# Mutational analysis of a nanobody directed at a cupin barrel protein

The target was a Cupin 2 conserved barrel domain-containing protein from Alphaproteobacteria.

Target sequence: MDRQTFEAELKRDGYEVATNTTPGVKVNPEHSHPFDVRAMVVQGAITITSGSETVTYKQGDTWDLARGCLHSESYGPEGAVVLFGRKM

Starting nanobody, numbered sequentially along the chain: QVQLVESGGGLVQAGGSLRLSCAASGYTSRIRDVGWFRQAPGKEREGVAAMDGGDDFTLYADSVKGRFTISRDKGKNTVYLQMDSLKPEDTATYYCAAVALESTGSGPFHWGQGTQVTVSS

Co-folded model of the target and the binder:
Amino acid sequence: MDRQTFEAELKRDGYEVATNTTPGVKVNPEHSHPFDVRAMVVQGAITITSGSETVTYKQGDTWDLARGCLHSESYGPEGAVVLFGRKM
Amino acid sequence: QVQLVESGGGLVQAGGSLRLSCAASGYTSRIRDVGWFRQAPGKEREGVAAMDGGDDFTLYADSVKGRFTISRDKGKNTVYLQMDSLKPEDTATYYCAAVALESTGSGPFHWGQGTQVTVSS
């Protein structure tokens, strides 16, 4: 999915849109959010672990995280640019 | 045992203001993300406001935008909900929910017991 289409869908569905840039290796340990998240990789890759499932998302891939979903995130040496929406 | 304690609820006339507080106790971890939820009798619990602890970005339900403000003490486990221009339809039990930052990979979503807000016409 291209960035402009995903961003338009986020806004249509009432998400507050933002972009996060992680320049290199990083690990965000397991956590959850009290709000819903939808996200897309614009550049690079991010690995998400939720429960027993680990998935690496690459450019153009999208995922959802419902509020309360425990997950961890990791980035390799190339980092990632992630476009995402947050919604109450 | 982690406990979240809401305070600041009460009875107020329409157009008035209240400030709710949510404090974590029994745990030393820093609160990362926080949300305020509410439930009126006969209705489902709904999200009101949240703060992403990563970038301090704030989110609001459409029904409260411009009237409610979420904030927190820097470096504290205390979060506030300032409620202005209150309406009878804001009457509900208000709950805070929070995620503490955990190095062990366990950061469960904790709920408070709630505080009653009643807005009279």
């Amino acid at each position: 999915m291209d960035r402009q289409t995903f961003e338009a869908e986020l806004k249509r569905d009432g998400y507050e849109v933002a972009t996060n840039t992680t320049p290199g290796v990083k690990v965000n340990p397991e956590h959850s959010h009290p709000f819903d998240v939808r996200a897309m990789v614009v550049q690079g890759a991010i690995t998400i672990t939720s429960g027993s499932e680990t998935v690496t998302y690459k450019q153009g891939d999208t995922w959802d995280l419902a509020r309360g979903c425990l997950h961890s995130e990791s980035y390799g040496p190339e980092g990632a640019v992630v476009l995402f929406g947050r919604k109450m | 045992q982690v406990q979240l304690v809401e305070s600041g609820g009460g009875l107020v006339q329409a157009g008035g203001s209240l400030r709710l507080s949510c404090a974590a106790s029994g745990y030393t971890s820093r609160i990362r993300d926080v949300g305020w939820f509410r439930q009126a009798p006969g209705k489902e619990r709904e999200g009101v406001a949240a703060m992403d602890g990563g970038d301090d970005f704030t989110l609001y339900a459409d029904s409260v935008k411009g009237r409610f403000t979420i904030s927190r003490d820097k470096g504290k486990n205390t979060v506030y909900l300032q409620m202005d221009s209150l309406k009878p339809e804001d009457t509900a039990t208000y709950y805070c929910a929070a995620v503490a930052l955990e190095s062990t990979g366990s950061g469960p979503f904790h709920w408070g017991q709630g505080t009653q807000v009643t807005v009279s016409s």

All structures and binding outcomes described here came from computation rather than experiment.

## The CDR1 and CDR2 face

The first candidate combined p.Arg32Ser in CDR1 with p.Asp52Leu in CDR2, and was expected to bind far more weakly than the starting nanobody, which remained the template (the best design so far). In the template, Arg32 lay against target His31, while Asp52 touched target Phe35 and formed a salt bridge with target Arg86. Leucine could not supply that charge, but the candidate had no reliable pose in which to examine either mutation.

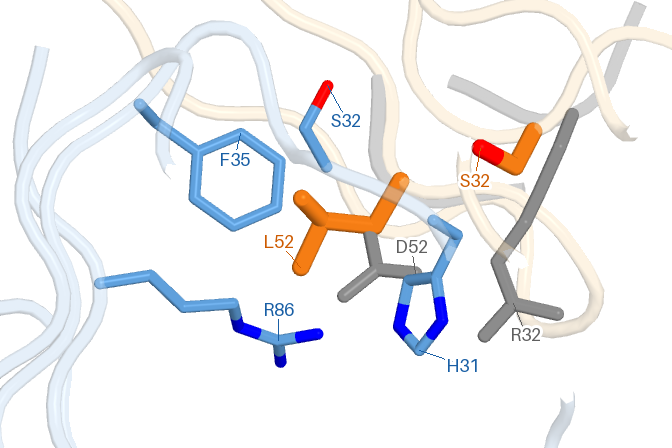
Mutations p.Asp52Leu and p.Arg32Ser overlaid on the template's pose, with old side chains gray, new ones orange, and target His31, Ser32, Phe35 and Arg86 blue. Here and below, any dashes link polar atoms that lie close in one sampled model; the description keeps to bonds found in a majority of the models.

The CDR1 candidate p.Val34Ala was dropped as a far worse predicted binder. Val34 had only grazed target Pro34, yet the alanine variant could not be placed with confidence. So slight a contact did not explain the loss; valine may instead have supported the nanobody's own fold.

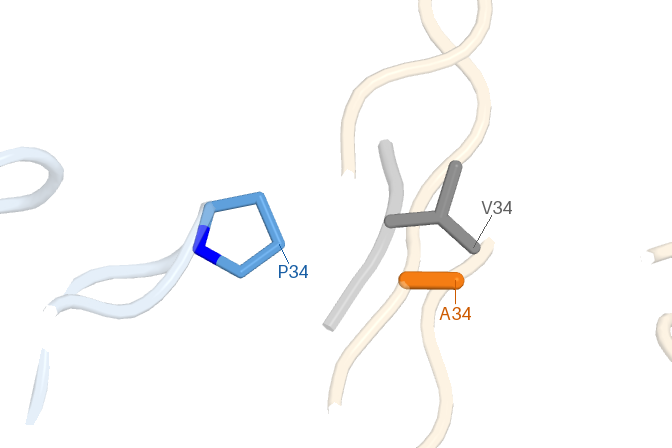
Mutation p.Val34Ala beside target Pro34.

Pairing p.Gly35Tyr in CDR1 with p.Asp55Glu in CDR2 gave a much worse binder in the model. Gly35 had lightly touched target Pro34, and Asp55 had formed a second salt bridge to target Arg86. No dependable pose emerged, perhaps because tyrosine lacked room or because the longer glutamate misplaced its charge.

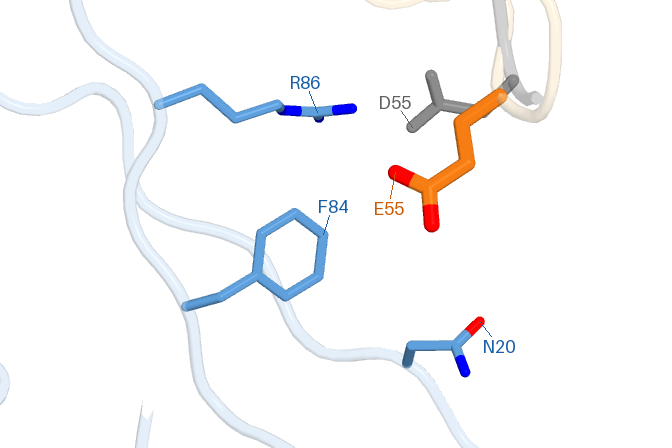
Mutation p.Asp55Glu overlaid on the template's pose, with target Asn20, Phe84 and Arg86.

With p.Asp33Glu in CDR1 and p.Leu59Phe in CDR2, the predicted interface was far poorer than the template's. Asp33 had hydrogen-bonded to target His33 and rested against Pro34 and Phe35, while Leu59 had nestled among target Glu16, Phe35, Arg86 and Met88. Both mutations added size while preserving chemical character, so the lack of a convincing pose suggested a tight fit at one or both sites.

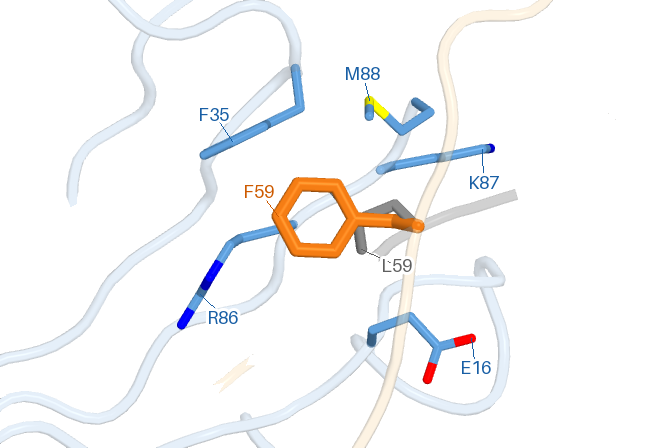
Mutation p.Leu59Phe among target Glu16, Phe35, Arg86, Lys87 and Met88.

A candidate carrying p.Asp52Val and p.Asp55Tyr was built next, and was modelled as much the weaker binder. It lacked both CDR2 carboxylates that had paired with target Arg86, and its position on the target was unresolved. Neutral side chains presumably could not replace that electrostatic attraction.

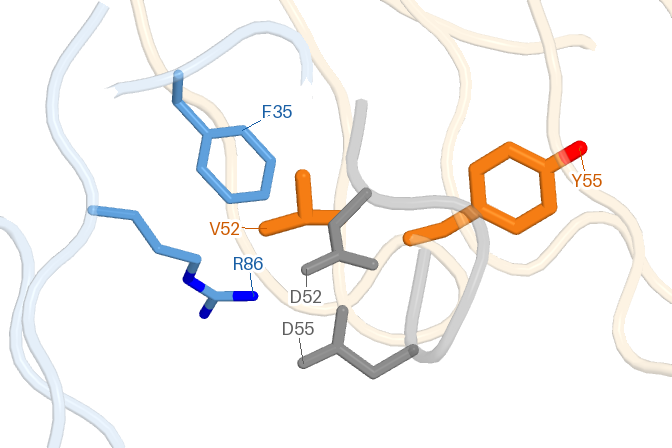
Mutations p.Asp52Val and p.Asp55Tyr near target Phe35 and Arg86.

For p.Arg32Tyr with the CDR3 mutation p.Gly107Gln, expected binding fell far below the template's. Arg32 had contacted target His31, whereas Gly107 had merely skirted target Glu30, Ser32 and Leu70. No trustworthy complex was obtained, and neither mutation could be singled out.

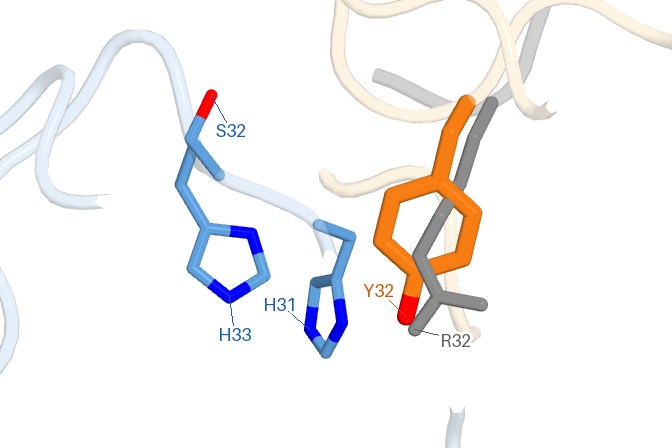
Mutation p.Arg32Tyr overlaid on the template's pose, with target His31, Ser32 and His33.

The combination of p.Arg32Ser and p.Asp52Tyr was discarded, its predicted binding being far worse. Serine shortened the side chain that had reached target His31, and tyrosine removed the charge facing target Arg86. An aromatic ring might in principle have suited target Phe35, but no credible pose supported this.

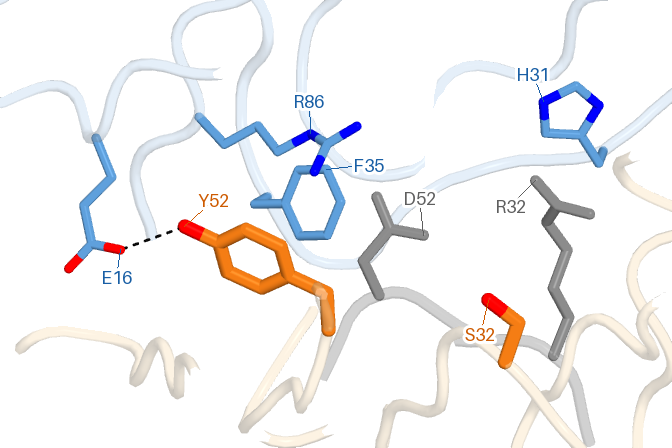
Mutations p.Asp52Tyr and p.Arg32Ser with target Glu16, His31, Phe35 and Arg86.

## CDR3 and the flanking CDR2 contacts

The CDR3 mutation p.Val99Thr produced essentially no change in predicted binding, and the template was retained. Valine had packed against target Ser32, which threonine only brushed. The two side chains are similar in size and branching, which probably explained why the added hydroxyl was tolerated.

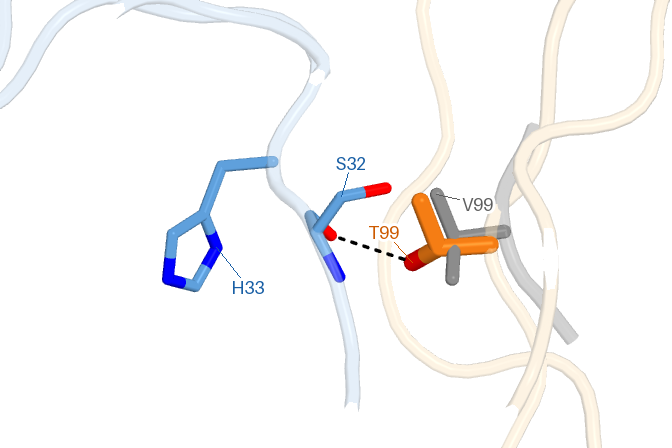
Mutation p.Val99Thr beside target Ser32 and His33.

The computed interface for p.Asp52Trp with p.Leu59Tyr was far worse than the template's. Large aromatic residues replaced both a salt-bridge partner of target Arg86 and the leucine lying against that same arginine. The candidate could not be positioned reliably, with lost charge and crowding both plausible causes.

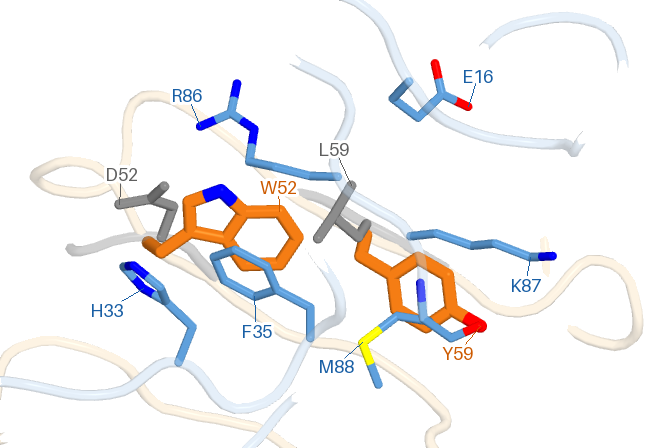
Mutations p.Leu59Tyr and p.Asp52Trp overlaid on the template's pose, with target Glu16, Phe35, Arg86 and Met88.

When p.Val99Thr and p.Gly107Asn were built into the template together, the result was the stronger predicted binder. Thr99 lay against target Ser32, as valine had. Where glycine had made only glancing contacts, Asn107 formed a backbone-to-backbone hydrogen bond with target Glu30 and leaned on His31; binder Phe109 also gained contact with target Gly68. Because p.Val99Thr alone had been neutral, the gain appeared to depend on p.Gly107Asn, possibly through a more restrained loop. Both mutations entered the template.

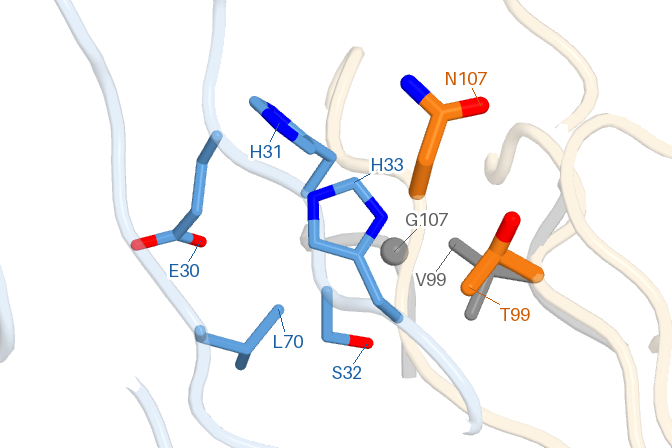
Mutations p.Gly107Asn and p.Val99Thr with target Glu30, His31, Ser32, His33 and Leu70.

For p.Leu59Tyr with p.Pro108Met in CDR3, binding was expected to be far weaker than the new template's. Leu59 had fitted against target Glu16, Phe35, Arg86 and Met88, while Pro108 had scarcely reached target Ser32 and Leu70. The candidate's pose was uncertain: tyrosine may have been too bulky, or removing proline may have loosened CDR3.

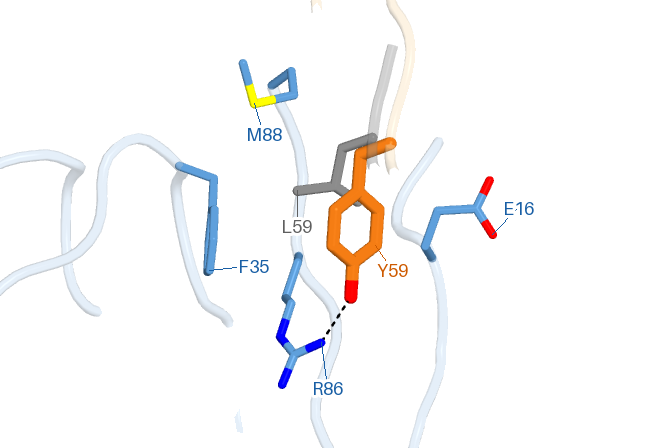
Mutation p.Leu59Tyr among target Glu16, Phe35, Arg86 and Met88.

The CDR3 pair p.Ser106Tyr and p.Asn107Thr was rejected for much poorer modelled binding. Tyr106 lay against target Glu30 and His31 but lacked serine's hydrogen bond to Glu30. Thr107 kept no stable target contact, giving up the backbone bond to Glu30, and binder Phe109 parted from target Gly68. The aromatic packing apparently did not compensate for these losses.

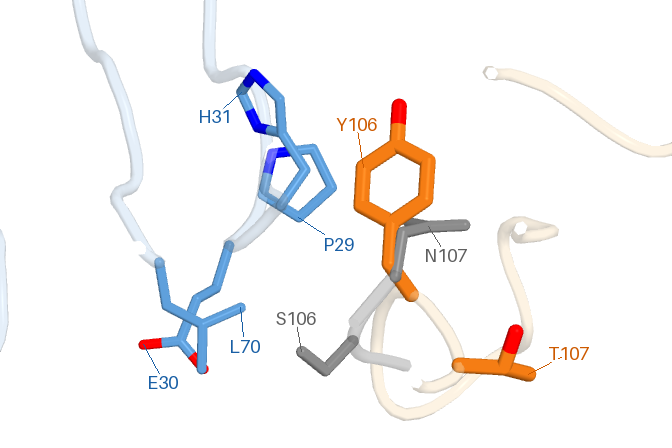
Mutations p.Ser106Tyr and p.Asn107Thr with target Pro29, Glu30, His31 and Leu70.

The single mutation p.Asn107Lys gave a better predicted binder, which became the template. Lysine surrendered asparagine's contacts with target Glu30 and His31 and only grazed Leu70, so its own contacts did not explain the gain. Elsewhere in CDR3, Thr99 met target His33, Leu101 met target His31, and Glu102 took over the backbone pairing with target Glu30. The benefit therefore seemed to arise from a resettling of the loop.

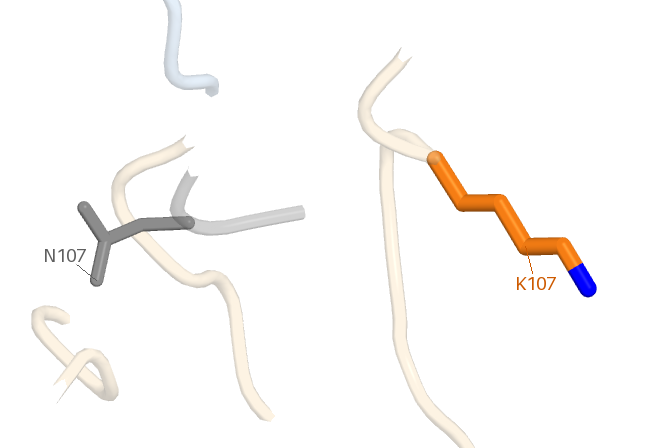
Mutation p.Asn107Lys, with the previous binder overlaid on the new pose and no target residue near enough to draw.

## Positions around the edge of the interface

With p.Phe57Val in CDR2 and p.Thr99Asn in CDR3, the interface was predicted to be worse than the template's. Val57 preserved phenylalanine's contacts with target Glu16 and Arg86. Thr99 had hydrogen-bonded to the backbone of target Ser32 and packed against Ser32 and His33, whereas Asn99 hardly reached Ser32. Binder Ser106 replaced Leu101 and Glu102 at target His31 and Glu30, and framework Lys65 lost its salt bridge to target Glu16. Neither mutation was kept from this candidate.

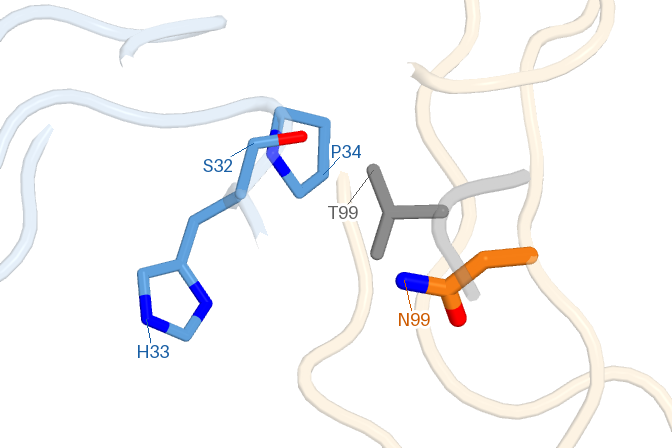
Mutation p.Thr99Asn beside target Ser32, His33 and Pro34.

The next candidate joined p.Phe57Val to p.Phe109Ile in CDR3; it was the stronger binder in the model and became the template. Val57 again held target Glu16 and Arg86. Ile109 retained target His33, Pro34 and Gly68 but released Arg67, which framework Phe37 now contacted. Binder Ser106 gained packing, and Lys107 a backbone hydrogen bond, with target Glu30, although Thr99 lost its hold on target Ser32 and the Lys65 salt bridge again disappeared. Smaller hydrophobic residues may have allowed closer seating, but neither mutation was tested alone.

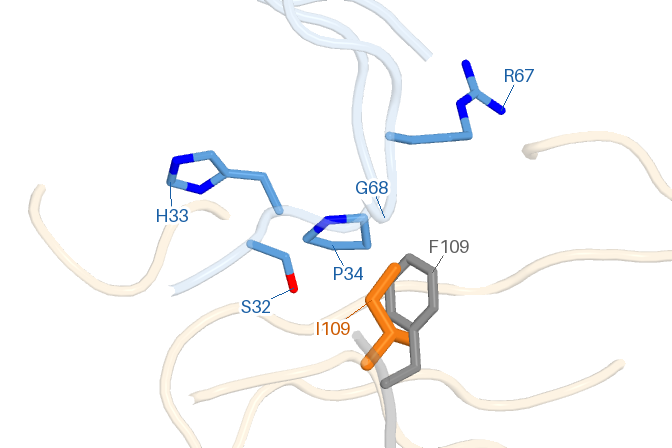
Mutation p.Phe109Ile with target Ser32, His33, Pro34, Arg67 and Gly68.

## CDR2 opposite target Arg86

For p.Asp52Asn, binding was expected to be far weaker than the template's. Asparagine still rested on target Phe35 but formed no salt bridge with Arg86. Binder Val57 also left target Glu16 and Ser106 left target Glu30, while Thr99 regained target Ser32 and His33. Since the amide nearly matches aspartate in shape, this was the clearest indication that the charge itself mattered.

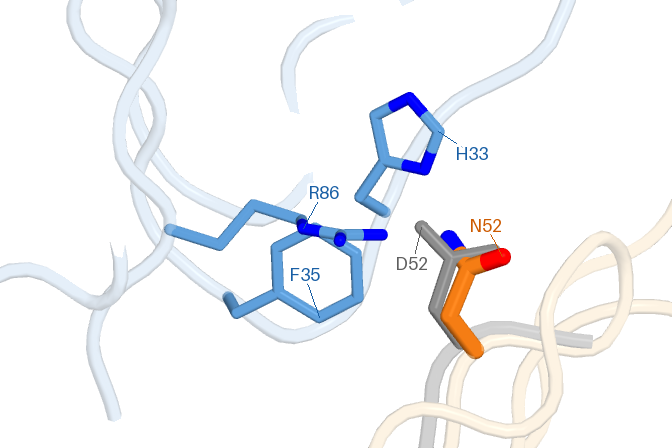
Mutation p.Asp52Asn with target His33, Phe35 and Arg86.

The candidate carrying p.Asp52Gly and p.Pro108Gln was set aside as a far worse predicted binder. Gly52 kept neither of aspartate's contacts with target Phe35 and Arg86, and Gln108, like proline, only skimmed target Ser32. Binder Phe37 and Val57 lost target Arg67 and Glu16, respectively, and Lys107 lost a backbone pairing with target Ser32, suggesting a wider loosening of the interface.

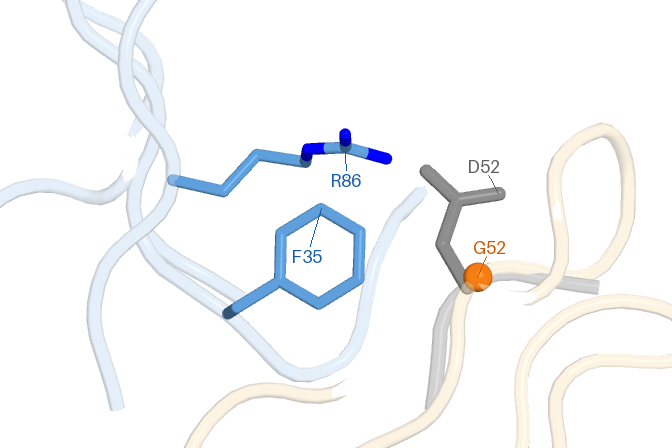
Mutation p.Asp52Gly near target Phe35 and Arg86.

## The interface as a whole

The best design carried p.Phe57Val, p.Val99Thr, p.Gly107Lys and p.Phe109Ile. Its interface was modelled with confidence, and it was predicted to bind far better than the starting nanobody.

Final sequence: QVQLVESGGGLVQAGGSLRLSCAASGYTSRIRDVGWFRQAPGKEREGVAAMDGGDDVTLYADSVKGRFTISRDKGKNTVYLQMDSLKPEDTATYYCAATALESTGSKPIHWGQGTQVTVSS

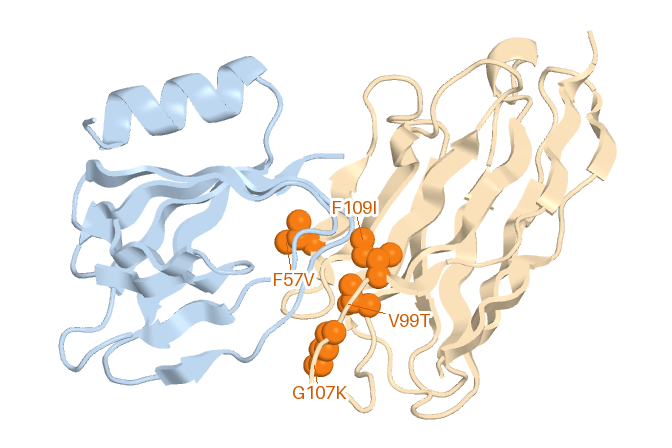
The final complex, with the target pale blue, the binder pale orange, and side chains differing from the start as orange spheres.

The predictions favored a binder that met target Arg86 with two aspartates, at positions 52 and 55, although only Asp52 was tested in isolation. They also favored keeping binder Asp33 against target His33, Pro34 and Phe35, and Leu59 among target Glu16, Phe35, Arg86 and Met88, with further packing from binder Phe37 and Ala50. Compact hydrophobic residues sufficed at binder positions 57 and 109. CDR3 offered the most room for improvement along the target loop from Glu30 to Ser32: in the final model, Ser106 hydrogen-bonded to target Glu30, and Lys107 paired its backbone with target Glu30 and Ser32, suggesting that loop conformation mattered more there than charge.

The predictions argued against neutralizing binder Asp52 or trimming Val34 to alanine. Less directly, because the mutations came in pairs, they also disfavored replacing binder Arg32 or Pro108 and enlarging binder positions 33, 35, 55, 59 or 106.